User: The target is the protein GrpE.

Target sequence: MSKETEKTVNIEENIEEKNSKKSNKKNKDKSAEIIKELEDKLLRSQAELINYKKRKDEETNRSIKYANEELIEKILPTLDNFERAIALDDNDLTDELSKFLEGFKLIYTSFVKVLNDMGLKEIEALEKPFDPAYHQAVMTDKEETKEDGIVLEVYQKGYMLNDRVIRASMVKVNNI

Starting binder sequence: MSSSSGLSRSERRLEFIAEGIDETLAEAEPHYIRQLRLGGNPEAEEIREMIEILRAFRRVLRS

Folding the sequences together gives this model.
């Protein structure tokens, strides 16, 4: 009983401990493998989410820029009309109408400031070399006192929005 | 020469400006509401300011 029982207990304890150790090591190795696999999937999912968000943010920003650009393009004819009305010097105006137009000019200045804050900029064309990226030649003339290929006159102002041409200047070009 | 055709020209010029403002507001107001509803337009405040300035113009021109 002592030696054989101790042997049996030791064998059974060793077998149980060995089986328990083997089972625990296999479960720990399997659990560690599952945890690593889940961690790798989590990292990939996080990376994919970051890339997706970045792409969606870029798409949203482009969509907003396009929508604002379309609005500004539709405003340009009204802006042309304001500038034409302000630029006319009319000596027939009454004092009351003259004061009104001075107030109108102040409001016009505020309007242009808002457009400039949105990124609108006038294309400088007069007396510059003609550049088809920024200008549209609608007429030519021969002005021999000036360089060939310069802009002689601006018929309609062109504009850029955020460094993109949204309307070319309509110009007369010197063609000697 | 306050009574010359300049008076009729001046009145026509003011009406032409007012019509242009109405056309601009007809484009800008729906755009602003759409941008508020969607969110994320960093220039929504500038669009609002433009609309308020145009409305002020219209009130003065047609008062």
């Amino acid at each position: 009983m002592s030696k054989e029982t101790e042997k049996t207990v030791n064998i059974e304890e060793n077998i149980e401990e060995k089986n328990s150790k083997k089972s625990n090591k296999k479960n720990k190795d399997k659990s560690a493998e599952i945890i690593k696999e889940l961690e790798d999937k989590l990292l990939r999912s996080q990376a994919e989410l970051i890339n997706y968000k970045k792409r969606k943010d870029e798409e949203t920003n482009r969509s907003i820029k396009y929508a604002n650009e379309e609005l500004i393009e539709k405003i340009l004819p009204t802006l042309d009309n304001f500038e034409r009305a302000i630029a006319l010097d009319d000596n027939d105006l009454t004092d009351e109408l003259s004061k009104f137009l001075e107030g109108f000019k102040l409001i016009y200045t505020s309007f242009v400031k808002v457009l400039n804050d949105m990124g609108l900029k006038e294309i400088e064309a007069l007396e510059k070399p003609f550049d088809p990226a920024y200008h549209q030649a609608v007429m030519t003339d021969k002005e021999e006192t000036k360089e060939d290929g310069i802009v002689l006159e601006v018929y309609q102002k062109g504009y850029m929005l955020n460094d993109r041409v949204i309307r070319a200047s309509m110009v007369k070009v010197n063609n000697i | 020469m306050s009574s010359s055709s300049g008076l009729s020209r001046s009145e026509r010029r003011l009406e032409f400006i007012a019509e242009g403002i109405d056309e601009t507001l007809a484009e800008a107001e729906p755009h602003y509401i759409r941008q508020l509803r969607l969110g994320g337009n960093p220039e929504a405040e500038e669009i609002r300011e433009m609309i308020e300035i145009l409305r002020a113009f219209r009130r003065v021109l047609r008062s």

Reply: All structures and effects here are computed rather than measured, and come from comparing predicted complexes.

User: Is binding to the target lower or higher after the binder mutations F16N+H31Q+F57E?

Reply: Much lower in the prediction, so the starting design remains the baseline. Originally, binder F57 rests against target F104, I107 and Y108, binder H31 touches target A67 and L71 and hydrogen-bonds to N68, and binder F16 grazes target N81. The variant cannot be placed reliably, so its contacts are unknown. A charge in the oily patch around position 57 is a plausible cause.

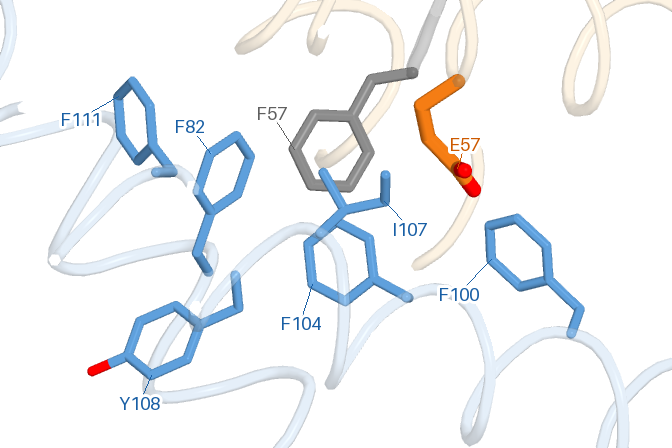
F57E near target F104, I107 and Y108, with the old side chain gray, the new one orange and target residues blue. Only one of the repeated predictions is pictured each time, with dashes for its possible hydrogen bonds; only those that persist from model to model count as bonds in the text.

User: True or false: the I17Y+G20L+T24L variant binds less tightly than the baseline.

Reply: False; it is predicted to bind more tightly, and becomes the baseline. The binder shifts, and its Y17 keeps target A85 and F104 while exchanging F82 for L101. Binder G20 and T24 both hydrogen-bonded to target T78; now L20 covers target N81, F82 and F104, and L24 covers target T78, F82 and F111. Binder E23 takes over the hydrogen bond. The larger side chains probably help by burying the target's aromatic surface.

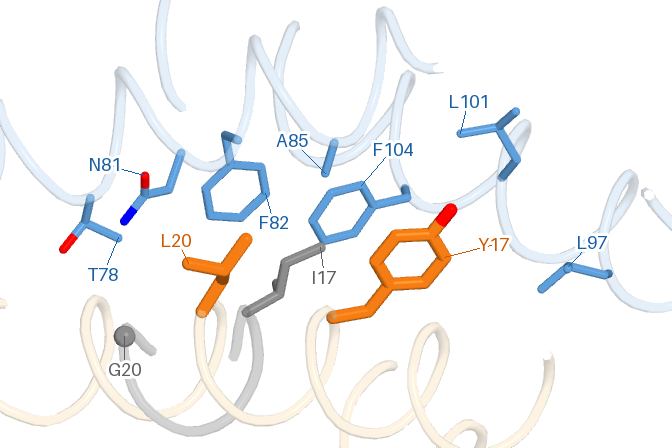
I17Y and G20L beside target N81, F82, A85 and F104.

User: Suppose someone swaps in L14Y+E27Y+Q35Y+E46F. Is that an upgrade for binding?

Reply: No, a large predicted downgrade, and the baseline stays. There, binder L14 touches target L97 and F100, binder E27 lies along target K74 and I75, and binder Q35 hydrogen-bonds to target N68. Removing binder E46 could ease repulsion from target D117, but no dependable arrangement emerges. The added rings may be too bulky together.

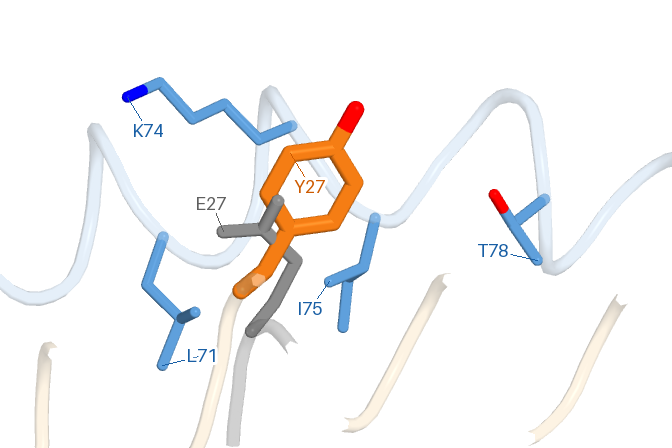
E27Y with target L71, K74, I75 and T78.

User: Is binding lower or higher after R13E+Y17E+L38H?

Reply: Far lower, as modelled, so these mutations are dropped. In the baseline, binder R13 meets target L97, binder Y17 meets target A85, L101 and F104, and binder L38 meets target S63 and I64. The variant's placement is uncertain, though glutamate seems poorly suited to the nonpolar surroundings of position 17.

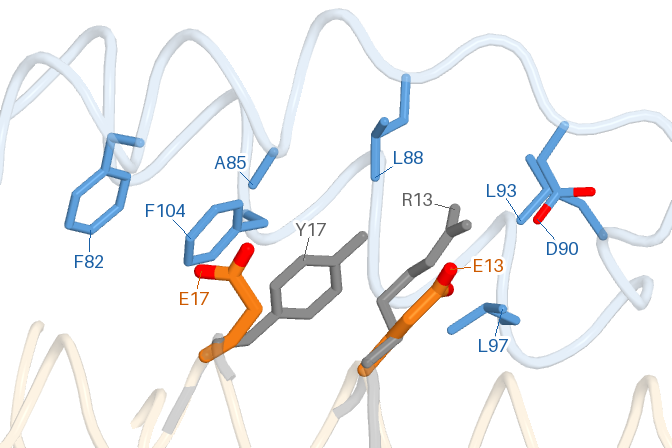
Y17E and R13E, laid onto the earlier design's pose, near target A85, L97 and F104.

User: True or false: R13K+F57H+L61F weakens binding.

Reply: True, predicted binding is much weaker, and the baseline holds. Binder K13 leaves target L97 for a salt bridge with D89, and binder F61 touches target F104 instead of F100. Binder H57 retains target I107 but loses G103 and F104. A more polar ring at that hydrophobic site may cost more than the salt bridge returns.

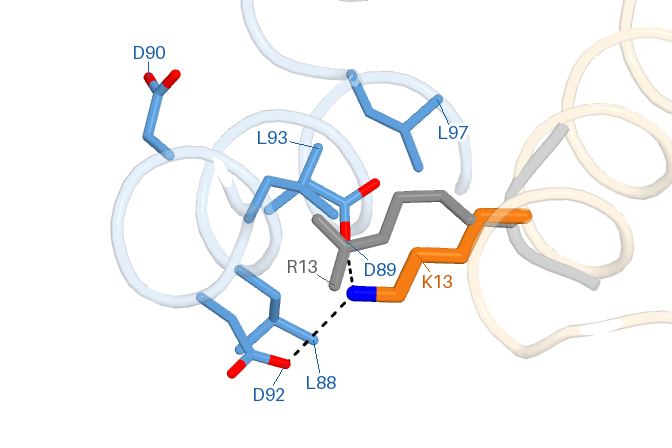
R13K among target L88, D89, D90 and L97.

User: Would swapping in S10A+E43Q+F57M be an upgrade?

Reply: Yes, a predicted upgrade, and all three mutations carry forward. Binder A10 settles against target L97, which serine only brushed. In the binder's loop, Q43 keeps the hydrogen bond to target N68, adds one to the backbone of target M118 and rests against that residue. Binder M57 gives up target G103, keeps F104 and I107, and reaches F82 and Y108. Flexible methionine may fit well among these rings, although no mutation can be credited alone.

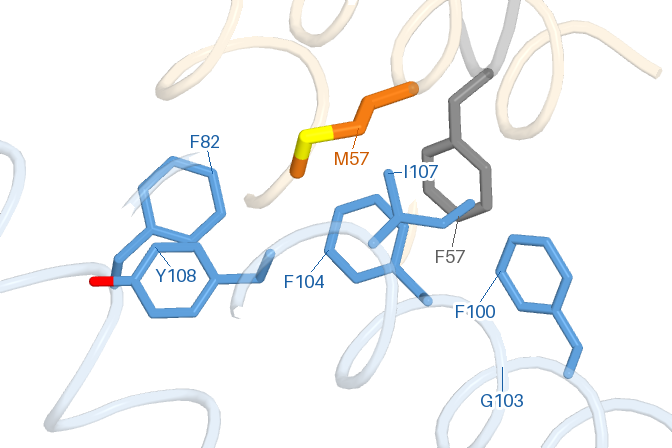
F57M amid target F82, F104, I107 and Y108.

User: Does A10I+E49Q+M50L+V60Y make binding lower or higher?

Reply: Higher, by prediction, making this the new baseline. Binder I10 moves from target L97 to L93, while binder Q49 stays on target V114. Binder L50 extends from target F111 to V114, L115 and M118. Where valine touched only target F100, binder Y60 also covers target G103, F104 and I107 and hydrogen-bonds to the F100 backbone. Fuller coverage by the binder's second helix likely contributes.

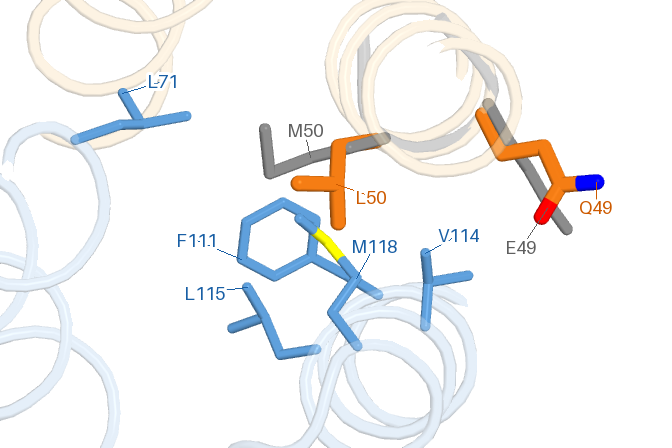
M50L and E49Q facing target F111, V114, L115 and M118.

User: True or false: the Y17I+H31Q+M57F variant binds less tightly than this baseline.

Reply: True, it is expected to bind less tightly and is set aside. Binder Y17 touches target F82, A85, I86 and F104 and hydrogen-bonds to the A85 backbone, whereas isoleucine reaches only N81 and F82. Binder Q31 keeps the bond to target N68 and trades L71 for A67, and binder F57 adds target F111. Losing the tyrosine looks the likeliest cost.

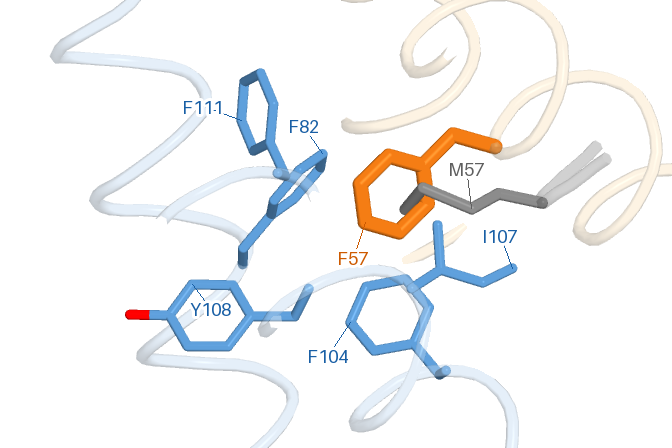
M57F surrounded by target F82, F104, I107, Y108 and F111.

User: Suppose R9A+E23Q+I53L goes in. Is that an upgrade?

Reply: No, more of a wash in the prediction, so the baseline is unchanged. Binder Q23 still hydrogen-bonds to target T78, and binder L53 still sits against target S110 and F111. Binder A9 loses arginine's salt bridges to target D90 and D92, suggesting that those pairs add little.

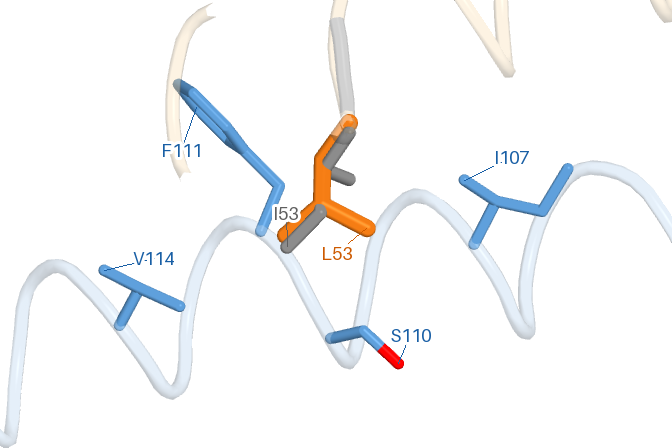
I53L next to target S110 and F111.

User: Is binding lower or higher with L20E+L24Y+L61R?

Reply: Computed binding is much lower, and the variant is discarded. Binder E20 replaces leucine's packing against target T78, N81 and F82 with a hydrogen bond to N81. Binder Y24 leaves target T78, F82 and F111 for L71 and K74, and binder R61 loses target F104 and only skims F100. Together they appear to uncover the target's aromatic patch.

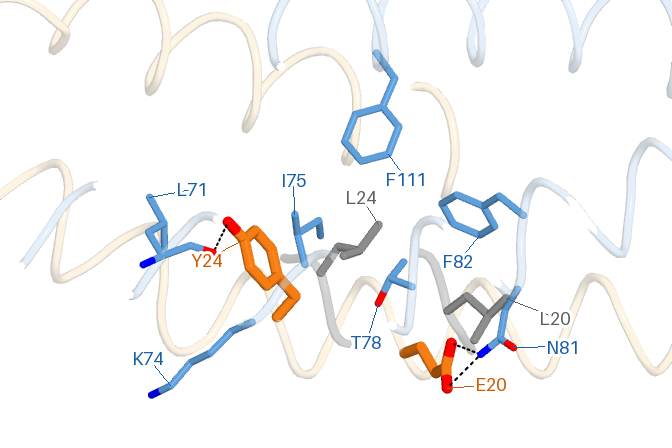
L24Y and L20E near target L71, I75, T78, N81 and F82.

User: True or false: R9P+L20Y+Q49K loosens binding.

Reply: True, and by a wide predicted margin; the baseline stands. Binder P9 loses the salt bridges to target D90 and D92, binder K49 hardly reaches target V114, and binder Y20 keeps leucine's target partners T78, N81 and F82. These contacts don't readily explain so large a drop. Proline may disturb the first helix, or tyrosine may crowd its site.

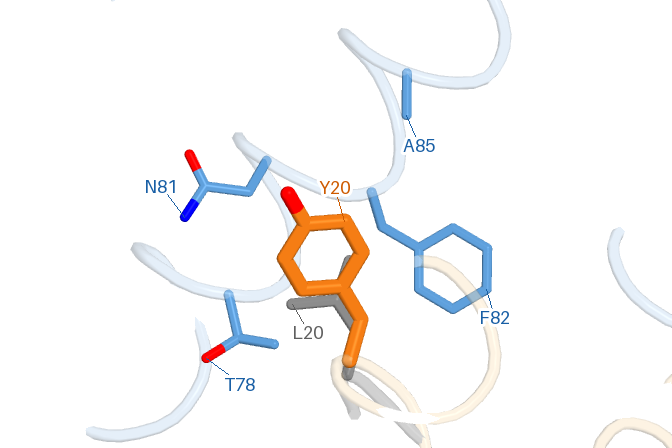
L20Y against target T78, N81, F82 and A85.

User: Would L7I+R9E+F16D+I53W be an upgrade?

Reply: No, a steep downgrade in modelled binding, so nothing is kept. Binder positions 7, 9 and 16 all lose steady contact, giving up a light touch on target L97, the bridges to D90 and D92, and packing against N81 and A85. Binder W53 adds target I107 to S110 and F111. New negative charges near the target's acidic loop may be unfavorable, as may tryptophan's bulk.

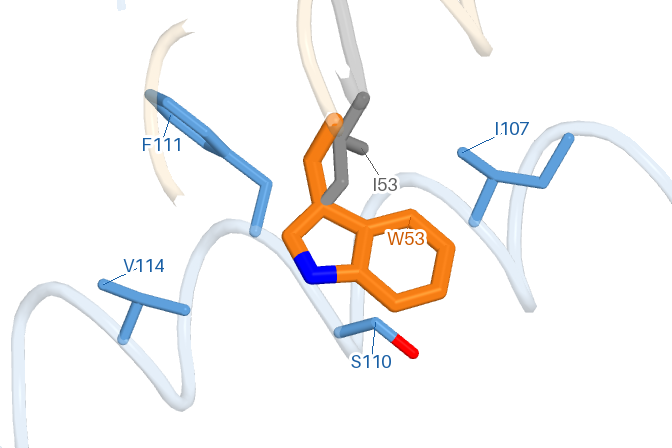
I53W alongside target I107, S110, F111 and V114.

User: After I10R+E27Y+I53H+L61A, is binding lower or higher?

Reply: Far lower in the prediction, leaving the baseline in place. The binder shifts, and its R10 trades target L93 for a salt bridge with E96. Binder H53 slips from target S110 and F111 to I107, binder A61 moves from target F104 to F100, and binder Y27 stays by target K74 and I75. Removing several branched hydrophobic side chains probably unsettles the fit.

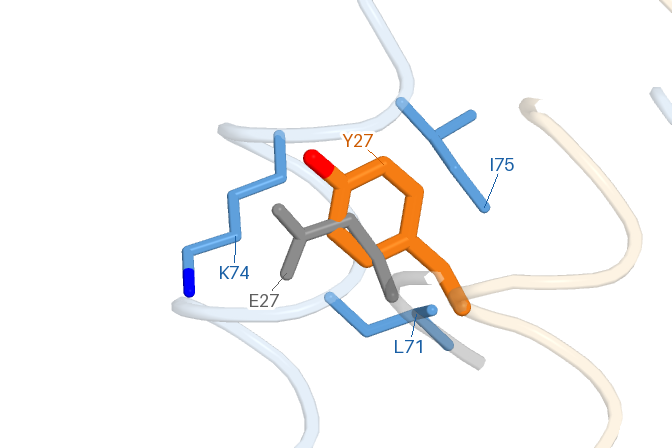
E27Y beside target L71, K74 and I75.

User: True or false: the E23S+L54I+M57W variant binds less tightly than the baseline.

Reply: True, its predicted binding is weaker, and it is not adopted. Binder S23 keeps the hydrogen bond to target T78, binder I54 stays on target F111, and binder W57 adds F111 to methionine's partners. Farther away, binder I10 and R13 lose target L93, L88 and D90, though other contacts form. The local contacts don't explain the decline; tryptophan may nudge the binder out of position.

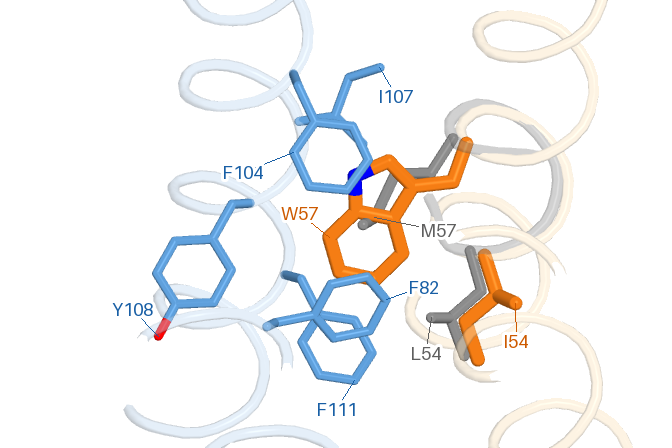
M57W and L54I with target F82, F104, Y108 and F111.

User: Suppose someone introduces Y17I+L20A+Q43E. Is that an upgrade?

Reply: No, it is modelled as a large downgrade, and the baseline remains. Binder I17 loses target A85 and I86, and binder A20 keeps target T78 but no longer reaches N81 or F82. Binder E43 touches target I64 in place of the hydrogen bonds to N68 and M118. Both the first helix and the loop seem to lose their hold.

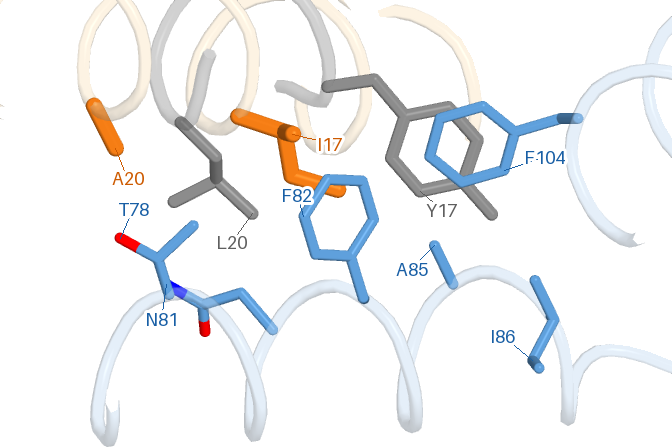
Y17I and L20A facing target T78, N81, F82, A85 and I86.

User: Is binding lower or higher after E23N+E27W+Q35I+Q43W?

Reply: Much lower, as computed, so the baseline carries on. Binder N23 loses the hydrogen bond to target T78, and binder W43 lies against target D117 and M118 without glutamine's hydrogen bonds. Binder W27 exchanges target I75 for E70 and L71, and binder I35 draws closer to target A67. The new packing apparently cannot replace the lost polar links.

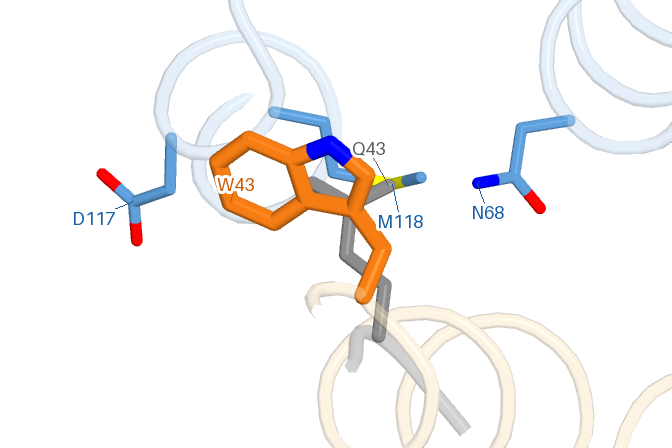
Q43W near target N68, D117 and M118.

User: True or false: R13Q+L20D+E27K+H31N gives weaker binding.

Reply: True, it is predicted to be weaker and goes no further. Binder Q13 loses target L88 and the salt bridge to D90, while binder D20 loses target F82 and only grazes T78 and N81. Binder K27 brings a positive charge near target K74, and binder N31 keeps target N68 but loses L71. Reduced packing and charge repulsion could both contribute.

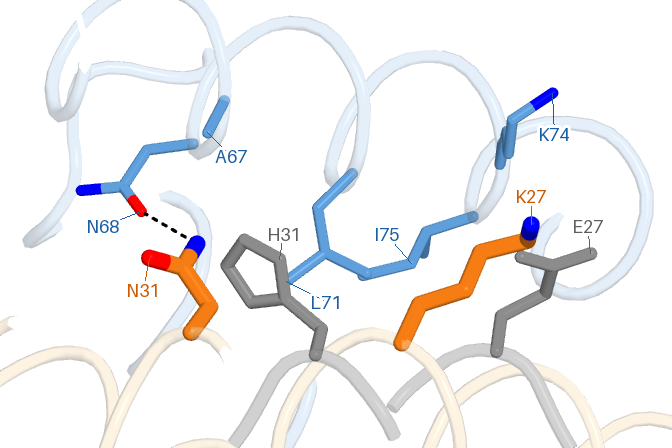
H31N and E27K by target N68, L71, K74 and I75.

User: Would swapping in Y17Q+E46D+I53V be an upgrade?

Reply: No, a large downgrade is predicted, and the baseline is retained. Binder Q17 hydrogen-bonds to target N81 and still touches F82, but loses A85, I86 and F104. The shorter binder D46 keeps target M118 without V114, and binder V53 keeps target S110 and F111. Losing the ring at position 17 is again a reasonable suspect.

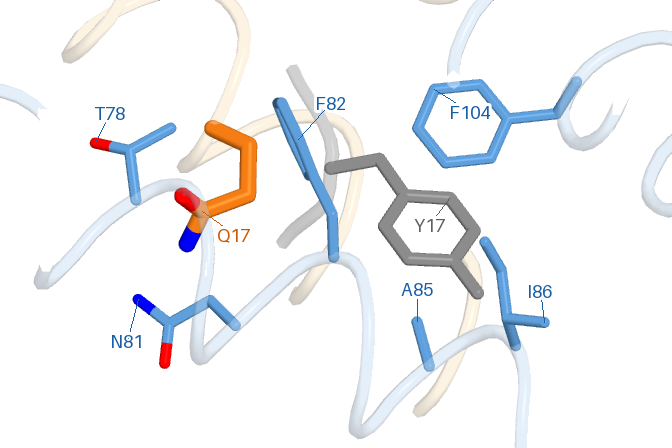
Y17Q among target N81, F82, A85, I86 and F104.

User: Which design comes out best overall?

Reply: The one combining I17Y+G20L+T24L, S10A+E43Q+F57M and A10I+E49Q+M50L+V60Y, with position 10 ending as isoleucine. It is predicted to bind far better than the start, and its interface is modelled with confidence.

Final binder sequence: MSSSSGLSRIERRLEFYAELIDELLAEAEPHYIRQLRLGGNPQAEEIRQLIEILRAMRRYLRS

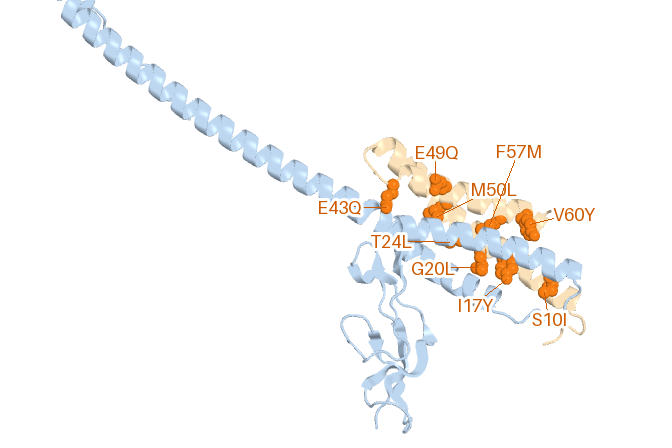
The whole final complex, with the target pale blue, the binder pale orange and side chains that differ from the start as orange spheres.

User: What does this target want from a binder?

Reply: The predictions favor broad hydrophobic coverage of target F82, F100, F104, I107 and F111 by two helices. Because the mutations come in groups, the preference at each position is an inference.

On the binder's first helix, they favor tyrosine at 17, which combines ring packing with a hydrogen bond to the target A85 backbone, and leucines at 20 and 24 over target F82. On the second, they favor leucine at 50, flexible methionine at 57 and tyrosine at 60, supported by medium-sized aliphatic side chains at 53, 54 and 61.

Polar groups fit around this core: binder Q43 links target N68 and M118, and glutamate or glutamine at binder position 23 bonds to target T78. The salt bridges from binder R9 appear dispensable.

The predictions disfavor variants that put charges at binder positions 17, 20, 57 or 61, shrink Y17 or L20, or add acidic residues near the target's acidic loop. Size alone is no advantage either, since variants with tyrosine at binder 20 or 24, or tryptophan at 43, 53 or 57, are all predicted to bind less well.